Side-chain requirements of a minibinder against a Lachnospiraceae metal-dependent transcriptional regulator

A helical leucine, set among charged side chains, is the most distinctive residue of the site considered here on a metal-dependent transcriptional regulator from Lachnospiraceae. The binder facing it has 74 residues and meets the target with two helices and their connecting loop. All structures and binding effects described below are computed, and none has been measured.

Target sequence: MELGQSLEDYLEAVYRLSQKQDVRNIDIALLLGRSKPSVSVAVKELIEKGYAKKDSRGTIILTEKGRKMAENIYNRHLYYTKLLIAAGVDQKRAEYEGCRMEHILSDDSHEKLKKFIGSI

Starting binder sequence: SPRTRGELEREKRRLDPLVAASERRTARARRRVEETLGNSPEYARADAELKRLMAELRRLYEADDAVERELANQ

Backbone model:
């Protein structure tokens, strides 16, 4: 089951923020440059789909399903960011474009491209 | 001591346009950062301005959340 591109952004945002802090809706809004109402809708959808939950304080916590999906998305972003840096792209552009490349590719296309690149 | 519903509603009306204006300025600054990728001096200025605006927006979001929490507890 695949998430839409927008919802994948929110899932990854929660994952990355949770590495360093308790996650609130405003933290996601600031990270992604999205409005508080848009974040609220997306978080509710993540919860409905079983990717996240809220604790008694309102902290957003990933489920095991959510963590696995977010990890996969993030690792693909890292792969493309590092690839672009190795090709000589400046780090800020590589981070921006690496994130966008991940959202374009299916898991299958990513794995095939990664294998091809590793053979050359 | 807790604020009355009237005080909270007045503060919410004051905060709403401030938040909206800050969101618009931050969105413009974020686009400027994206437009200057690959231009080191211009990017640095755009990024610094974005960071400043994000700090302001965070303060407004914190204030807005506090009001909303108190209203929800009424």
């Amino acid at each position: 089951m695949e998430l839409g591109q927008s919802l994948e952004d929110y899932l990854e945002a929660v994952y990355r923020l949770s590495q360093k802090q308790d996650v609130r809706n405003i933290d996601i809004a600031l990270l992604l440059g999205r409005s508080k109402p848009s974040v609220s809708v997306a978080v509710k959808e993540l919860i409905e789909k079983g990717y996240a939950k809220k604790d008694s304080r309102g902290t957003i916590i990933l489920t095991e399903k959510g963590r696995k999906m977010a990890e996969n998305i993030y690792n693909r972003h890292l792969y493309y960011t590092k690839l672009l840096i190795a090709a000589g792209v400046d780090q800020k552009r590589a981070e921006y474009e690496g994130c966008r490349m991940e959202h374009i590719l299916s898991d299958d296309s990513h794995e095939k491209l990664k294998k091809f690149i590793g053979s050359i | 001591s807790p604020r009355t519903r009237g005080e909270l509603e007045r503060e919410k009306r004051r905060l709403d346009p401030l938040v909206a204006a800050s969101e618009r300025r931050t969105a413009r600054a974020r686009r400027r950062v994206e437009e200057t990728l690959g231009n080191s001096p211009e990017y640095a200025r755009a990024d610094a301005e974005l960071k400043r605006l994000m700090a302001e927006l965070r303060r407004l979001y914190e204030a807005d959340d506090a009001v909303e929490r108190e209203l929800a507890n009424q």

The leucine is target Leu30, which forms a hydrophobic patch with Ile26 and Ala29, bordered by Arg24, Asp27 and Lys36. A second target patch comprises Lys92, Arg93 and Tyr96. Each design is made from, and compared with, the current lead, which is initially the starting binder.

1. R58I/Y61F changes two residues on the binder's second helix. Arg58 forms a salt bridge with target Asp27, rests against Leu30 and lies near the like-charged Arg24, while binder Tyr61 covers target Ile26, Ala29, Leu30 and Lys36. The pair is strongly disfavored by the calculation. No reliable complex emerges, so new contacts cannot be assigned. Loss of the tyrosine hydroxyl or a poor fit of the branched isoleucine could be responsible.

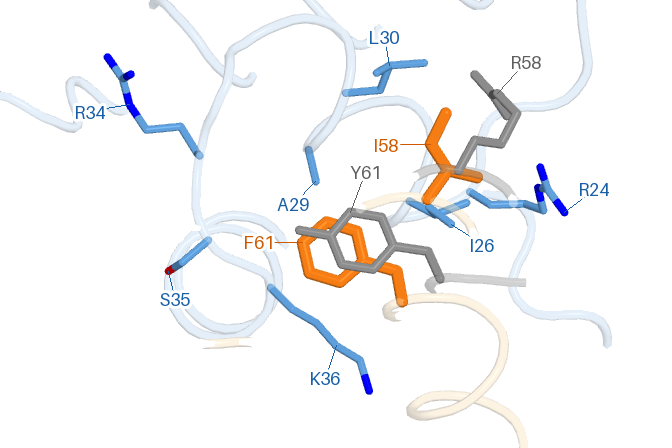
Y61F and R58I near target Arg24, Ile26, Leu30 and Lys36, with old side chains in gray, new ones in orange and target residues in blue. In every panel, a dashed line is a polar contact in that particular model; a bond that most other predictions lack is treated as absent in the text.

2. M54D/L57R alters second-helix Met54, which grazes target Leu30, and Leu57, which sits against it. The design is predicted to be very harmful, and its placement on the target is uncertain. A plausible reason is that two charged groups now face a nonpolar side chain that cannot compensate them for lost water.

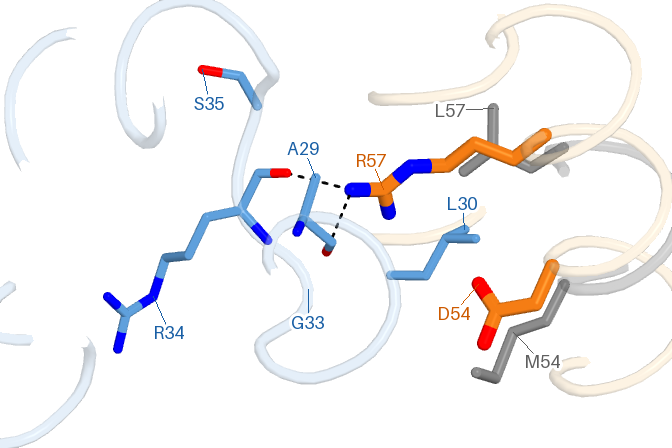
L57R and M54D beside target Ala29, Leu30 and Gly33.

3. In Y43V/E62D/D64A, binder Tyr43 initially leans on target Lys92, binder Glu62 pairs with target Arg24 and touches Ile26, and binder Asp64 pairs with target Lys36. The calculation disfavors the combination by a wide margin and finds no dependable binding mode. Shortening three side chains may weaken contact with both patches at once, although their separate shares are unknown.

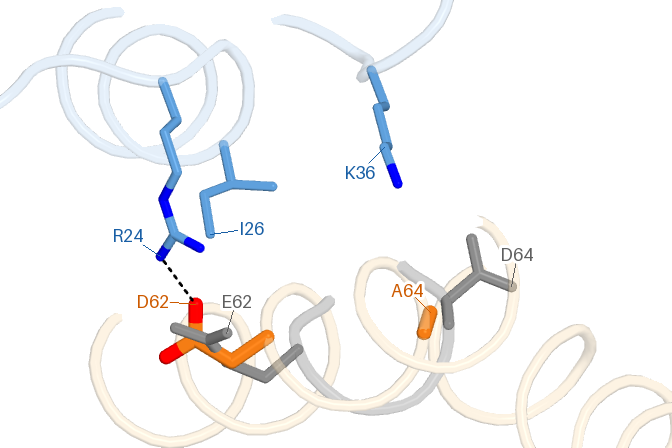
E62D and D64A with target Arg24, Ile26 and Lys36.

4. G38Q adds a side chain to a glycine in the binder's loop that only brushes target Asp90 and Arg93. This single substitution is predicted to be severely harmful, leaving no trustworthy model of the complex. Glycine adopts backbone angles that other residues find costly, so it may shape the turn between the helices. Alternatively, glutamine may lack room here.

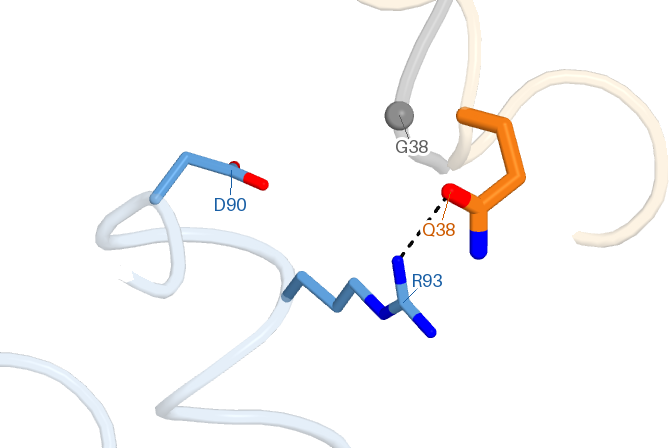
G38Q next to target Asp90 and Arg93.

5. E23V/L57F replaces first-helix Glu23, in marginal contact with target Ser35 and Lys36, and binder Leu57, which meets target Leu30. The result is heavily disfavored by the calculation, and the binder has no well-defined position. Phenylalanine preserves hydrophobicity but may be too bulky beside Leu30. The loss of the acid at position 23 could equally contribute.

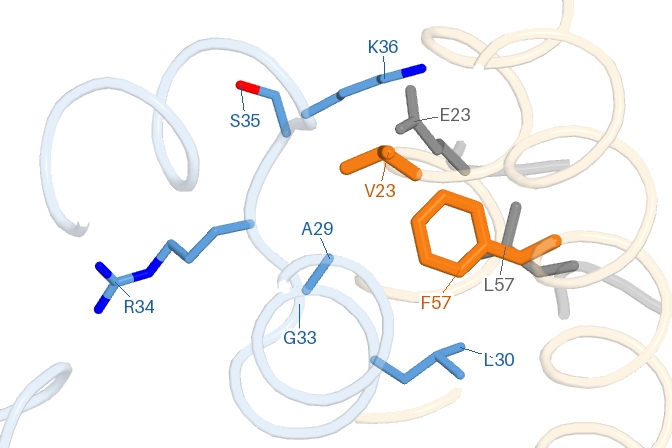
L57F and E23V near target Leu30, Ser35 and Lys36.

6. E23T/L57P/D65P changes the same two binder residues together with Asp65, a salt-bridge partner of target Lys36. These substitutions are predicted to be very harmful, and no credible interface remains to inspect. Proline lacks the amide hydrogen needed for helical hydrogen bonding, so two of them probably distort the helix that supplies most of the contacts.

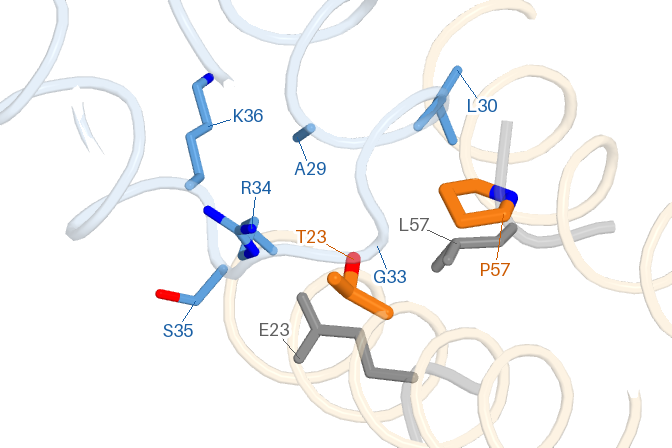
E23T and L57P with target Leu30, Ser35 and Lys36.

7. R58A truncates the binder arginine that pairs with target Asp27, contacts Leu30 and approaches Arg24. It is predicted to be harmless but brings no gain, and is not carried forward. Ala58 only skims target Leu30. Elsewhere, binder Asp65 exchanges its bridge to target Lys36 for contact with Ile26, binder Glu62 leaves Ile26, and binder Lys12 nears the like-charged Lys36. Relief of repulsion from target Arg24 may offset the lost attraction to Asp27.

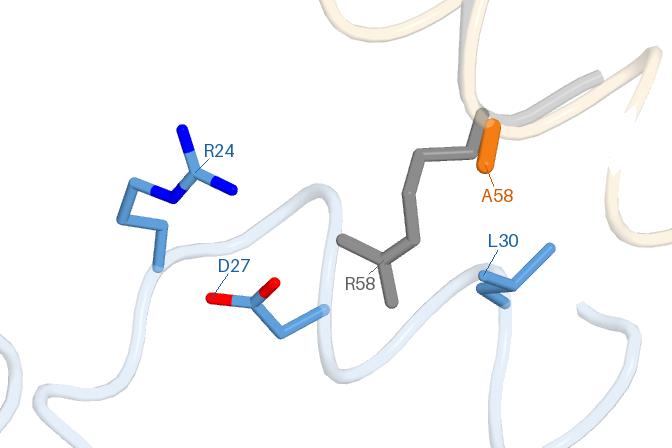
R58A facing target Arg24, Asp27 and Leu30.

8. E23D/R30Q/D64E involves first-helix Arg30, which hydrogen-bonds to the backbone of target Leu30 and lies against Gly33. Binder Glu23 lightly touches target Ser35 and Lys36, and binder Asp64 bridges to that lysine. The calculation strongly disfavors this design and cannot place it reliably. Glutamine may be too short to reach the backbone carbonyl, but the altered lengths of the two acids cannot be excluded as causes.

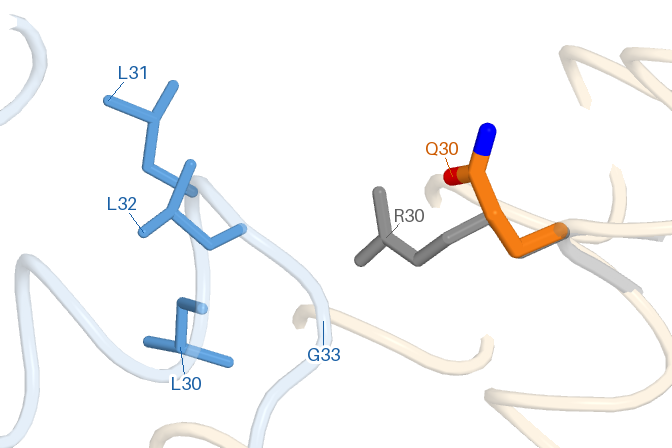
R30Q, superimposed on the earlier design's pose, with target Leu30, Leu31, Leu32 and Gly33.

9. D47E lengthens a second-helix aspartate that has no stable contact with the target. The substitution is favored by the calculation, and this design becomes the current lead. Glu47 forms a salt bridge with target Lys92. Because the charge is unchanged, the benefit probably comes from reach, with one more methylene bringing the carboxylate within range of the lysine.

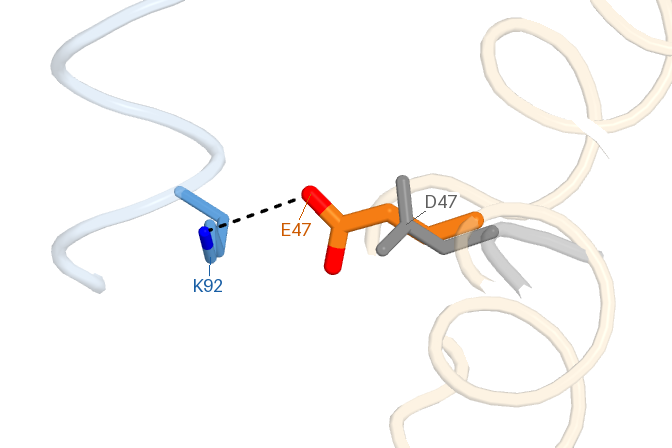
D47E and target Lys92.

10. Y61D puts aspartate in place of the binder tyrosine spanning target Ile26, Ala29, Leu30 and Lys36. It is predicted to be highly harmful, with no convincing bound arrangement. Although an acid might attract Lys36, a small charged group presumably cannot replace the broad surface that an aromatic ring offers to the hydrophobic patch.

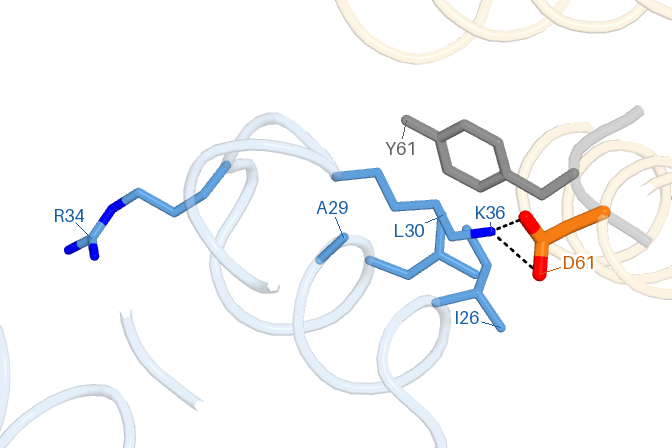
Y61D among target Ile26, Ala29, Leu30 and Lys36.

11. R24G/A44E/A66D changes the binder's own Arg24, on the first helix, and Ala44 and Ala66, on the second. None touches the target consistently. Together the substitutions are predicted to be helpful, and all three pass into the current lead. The new residues also lack steady contacts, so direct interactions do not explain the gain. Each makes the binder more negative, which may suit a site rich in lysine and arginine.

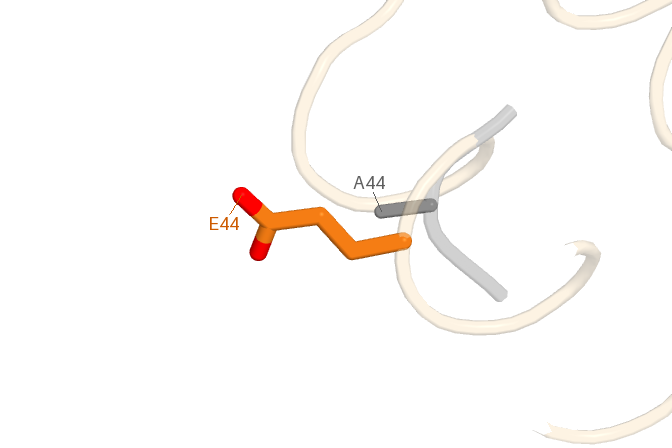
A44E, with no target residue close enough to be drawn.

12. E44K reverses the charge of the newly introduced binder Glu44, which has no regular partner on the target. The calculation disfavors it sharply. Lys44 likewise makes no lasting contact, leaving the result without a local explanation. Longer-range repulsion from the basic site would fit the preceding design, though an effect on the binder's own fold is also possible.

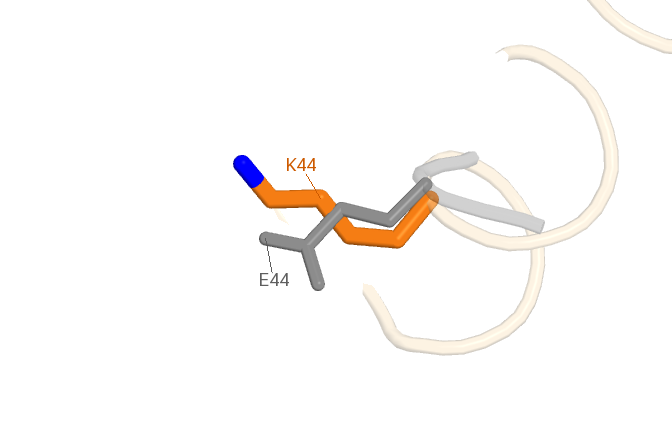
E44K, with no target residue within drawing range.

13. E23D/E62K/E68Q alters three binder acids: Glu23 at the fringe of target Ser35 and Lys36, Glu62 against target Arg24 and Ile26, and Glu68, which bridges to target Lys36. The set is predicted to be very harmful and yields no reliable docking geometry. Lys62 would put a positive charge beside target Arg24, and Gln68 removes a negative one near Lys36, so poorer charge matching is a likely cause.

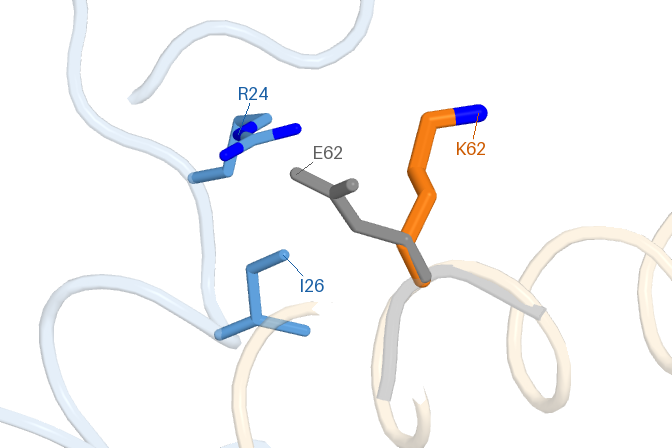
E62K, overlaid on the earlier design's pose, with target Arg24 and Ile26.

14. E62I changes only binder Glu62, with its salt bridge to target Arg24 and its contact with Ile26. The design is neither favored nor disfavored by the calculation, and the current lead keeps its glutamate. Ile62 still touches Ile26, but the bridge disappears, as does a backbone hydrogen bond between binder Leu37 and target Arg93. The bridge thus appears dispensable, perhaps because nonpolar contact compensates for it.

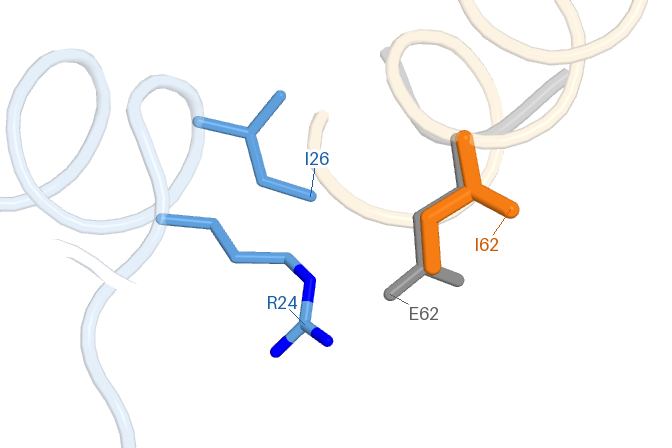
E62I beside target Arg24 and Ile26.

15. R58D reverses the charge of the binder arginine adjoining target Asp27, Leu30 and Arg24. The change is predicted to be severely harmful, and the modelled complex becomes unreliable. Since alanine is tolerated here, loss of arginine alone is an unlikely explanation. Aspartate more probably repels Asp27 and sits poorly against Leu30, outweighing any attraction to Arg24.

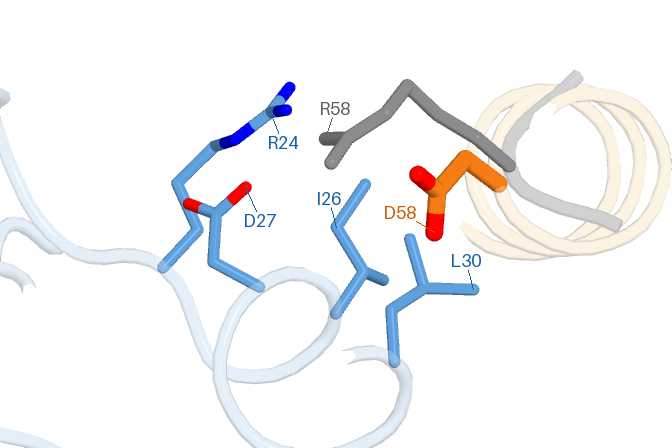
R58D, placed on the earlier design's pose, with target Arg24, Ile26, Asp27 and Leu30.

16. R14E/Y43N replaces first-helix Arg14, which has no persistent target contact, and binder Tyr43, which lies against target Lys92. The calculation favors the pair, and both substitutions enter the current lead. Asn43 hydrogen-bonds to Lys92 and Glu14 finds no steady partner, while binder Leu37 loses its backbone hydrogen bond to target Arg93. The gain could reflect the new polar contact, the added negative charge, or both.

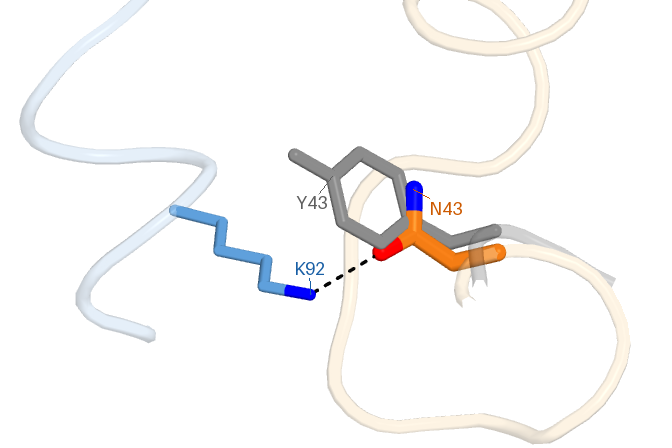
Y43N with target Lys92.

17. N43Y returns tyrosine in place of the binder asparagine bonded to target Lys92, while retaining Glu14. The reversion is predicted to be harmful and is not kept. Tyr43 again rests on Lys92, and the backbone bond between binder Leu37 and target Arg93 reappears. This comparison isolates a contribution from Asn43 and suggests that a hydrogen bond serves this lysine better than contact with a ring.

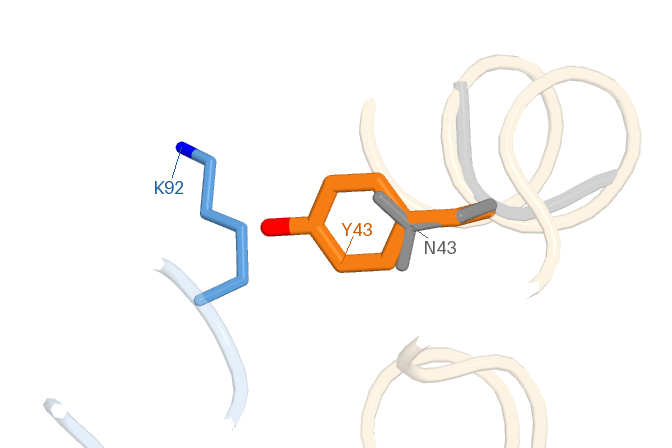
N43Y next to target Lys92.

The best design overall is design 16, which carries R14E/R24G/Y43N/A44E/D47E/A66D. It is strongly favored by the calculation over the starting binder, and its interface is predicted with confidence.

Final binder sequence: SPRTRGELEREKRELDPLVAASEGRTARARRRVEETLGNSPENERAEAELKRLMAELRRLYEADDDVERELANQ

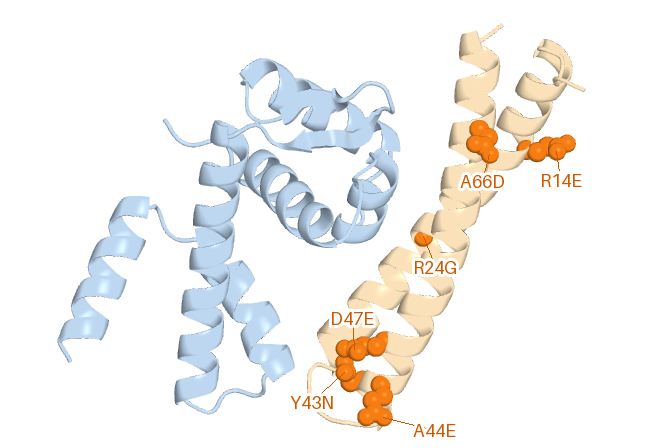
The whole final complex, with the target in pale blue, the binder in pale orange and side chains that differ from the start as orange spheres.

The predictions favor a binder that covers target Leu30 and its neighbors with nonpolar surface, supplied by an aromatic ring at position 61 and by Met54 and Leu57. Around this center, binder Arg30 bonds to the target backbone, and Asp64 and Asp65 pair with target Lys36. Of these residues, only Tyr61 is tested alone. Binder positions 58 and 62 form salt bridges but are more permissive, accepting alanine and isoleucine respectively.

At the second patch, the predictions favor polar partners for target Lys92, namely a glutamate long enough to reach it from position 47 and an asparagine at position 43. Binder Glu34 and Leu37 lie against target Tyr96, Leu37 also meets target Arg93, and glycine is preferred to glutamine at loop position 38. Added negative charge away from the contacts appears useful, although that remains an inference. The substitutions to avoid are aspartate at binder position 58 or 61 and lysine at 44 and, on the weaker evidence of combined changes, charged residues at 54 and 57, lysine at 62 and prolines in the second helix.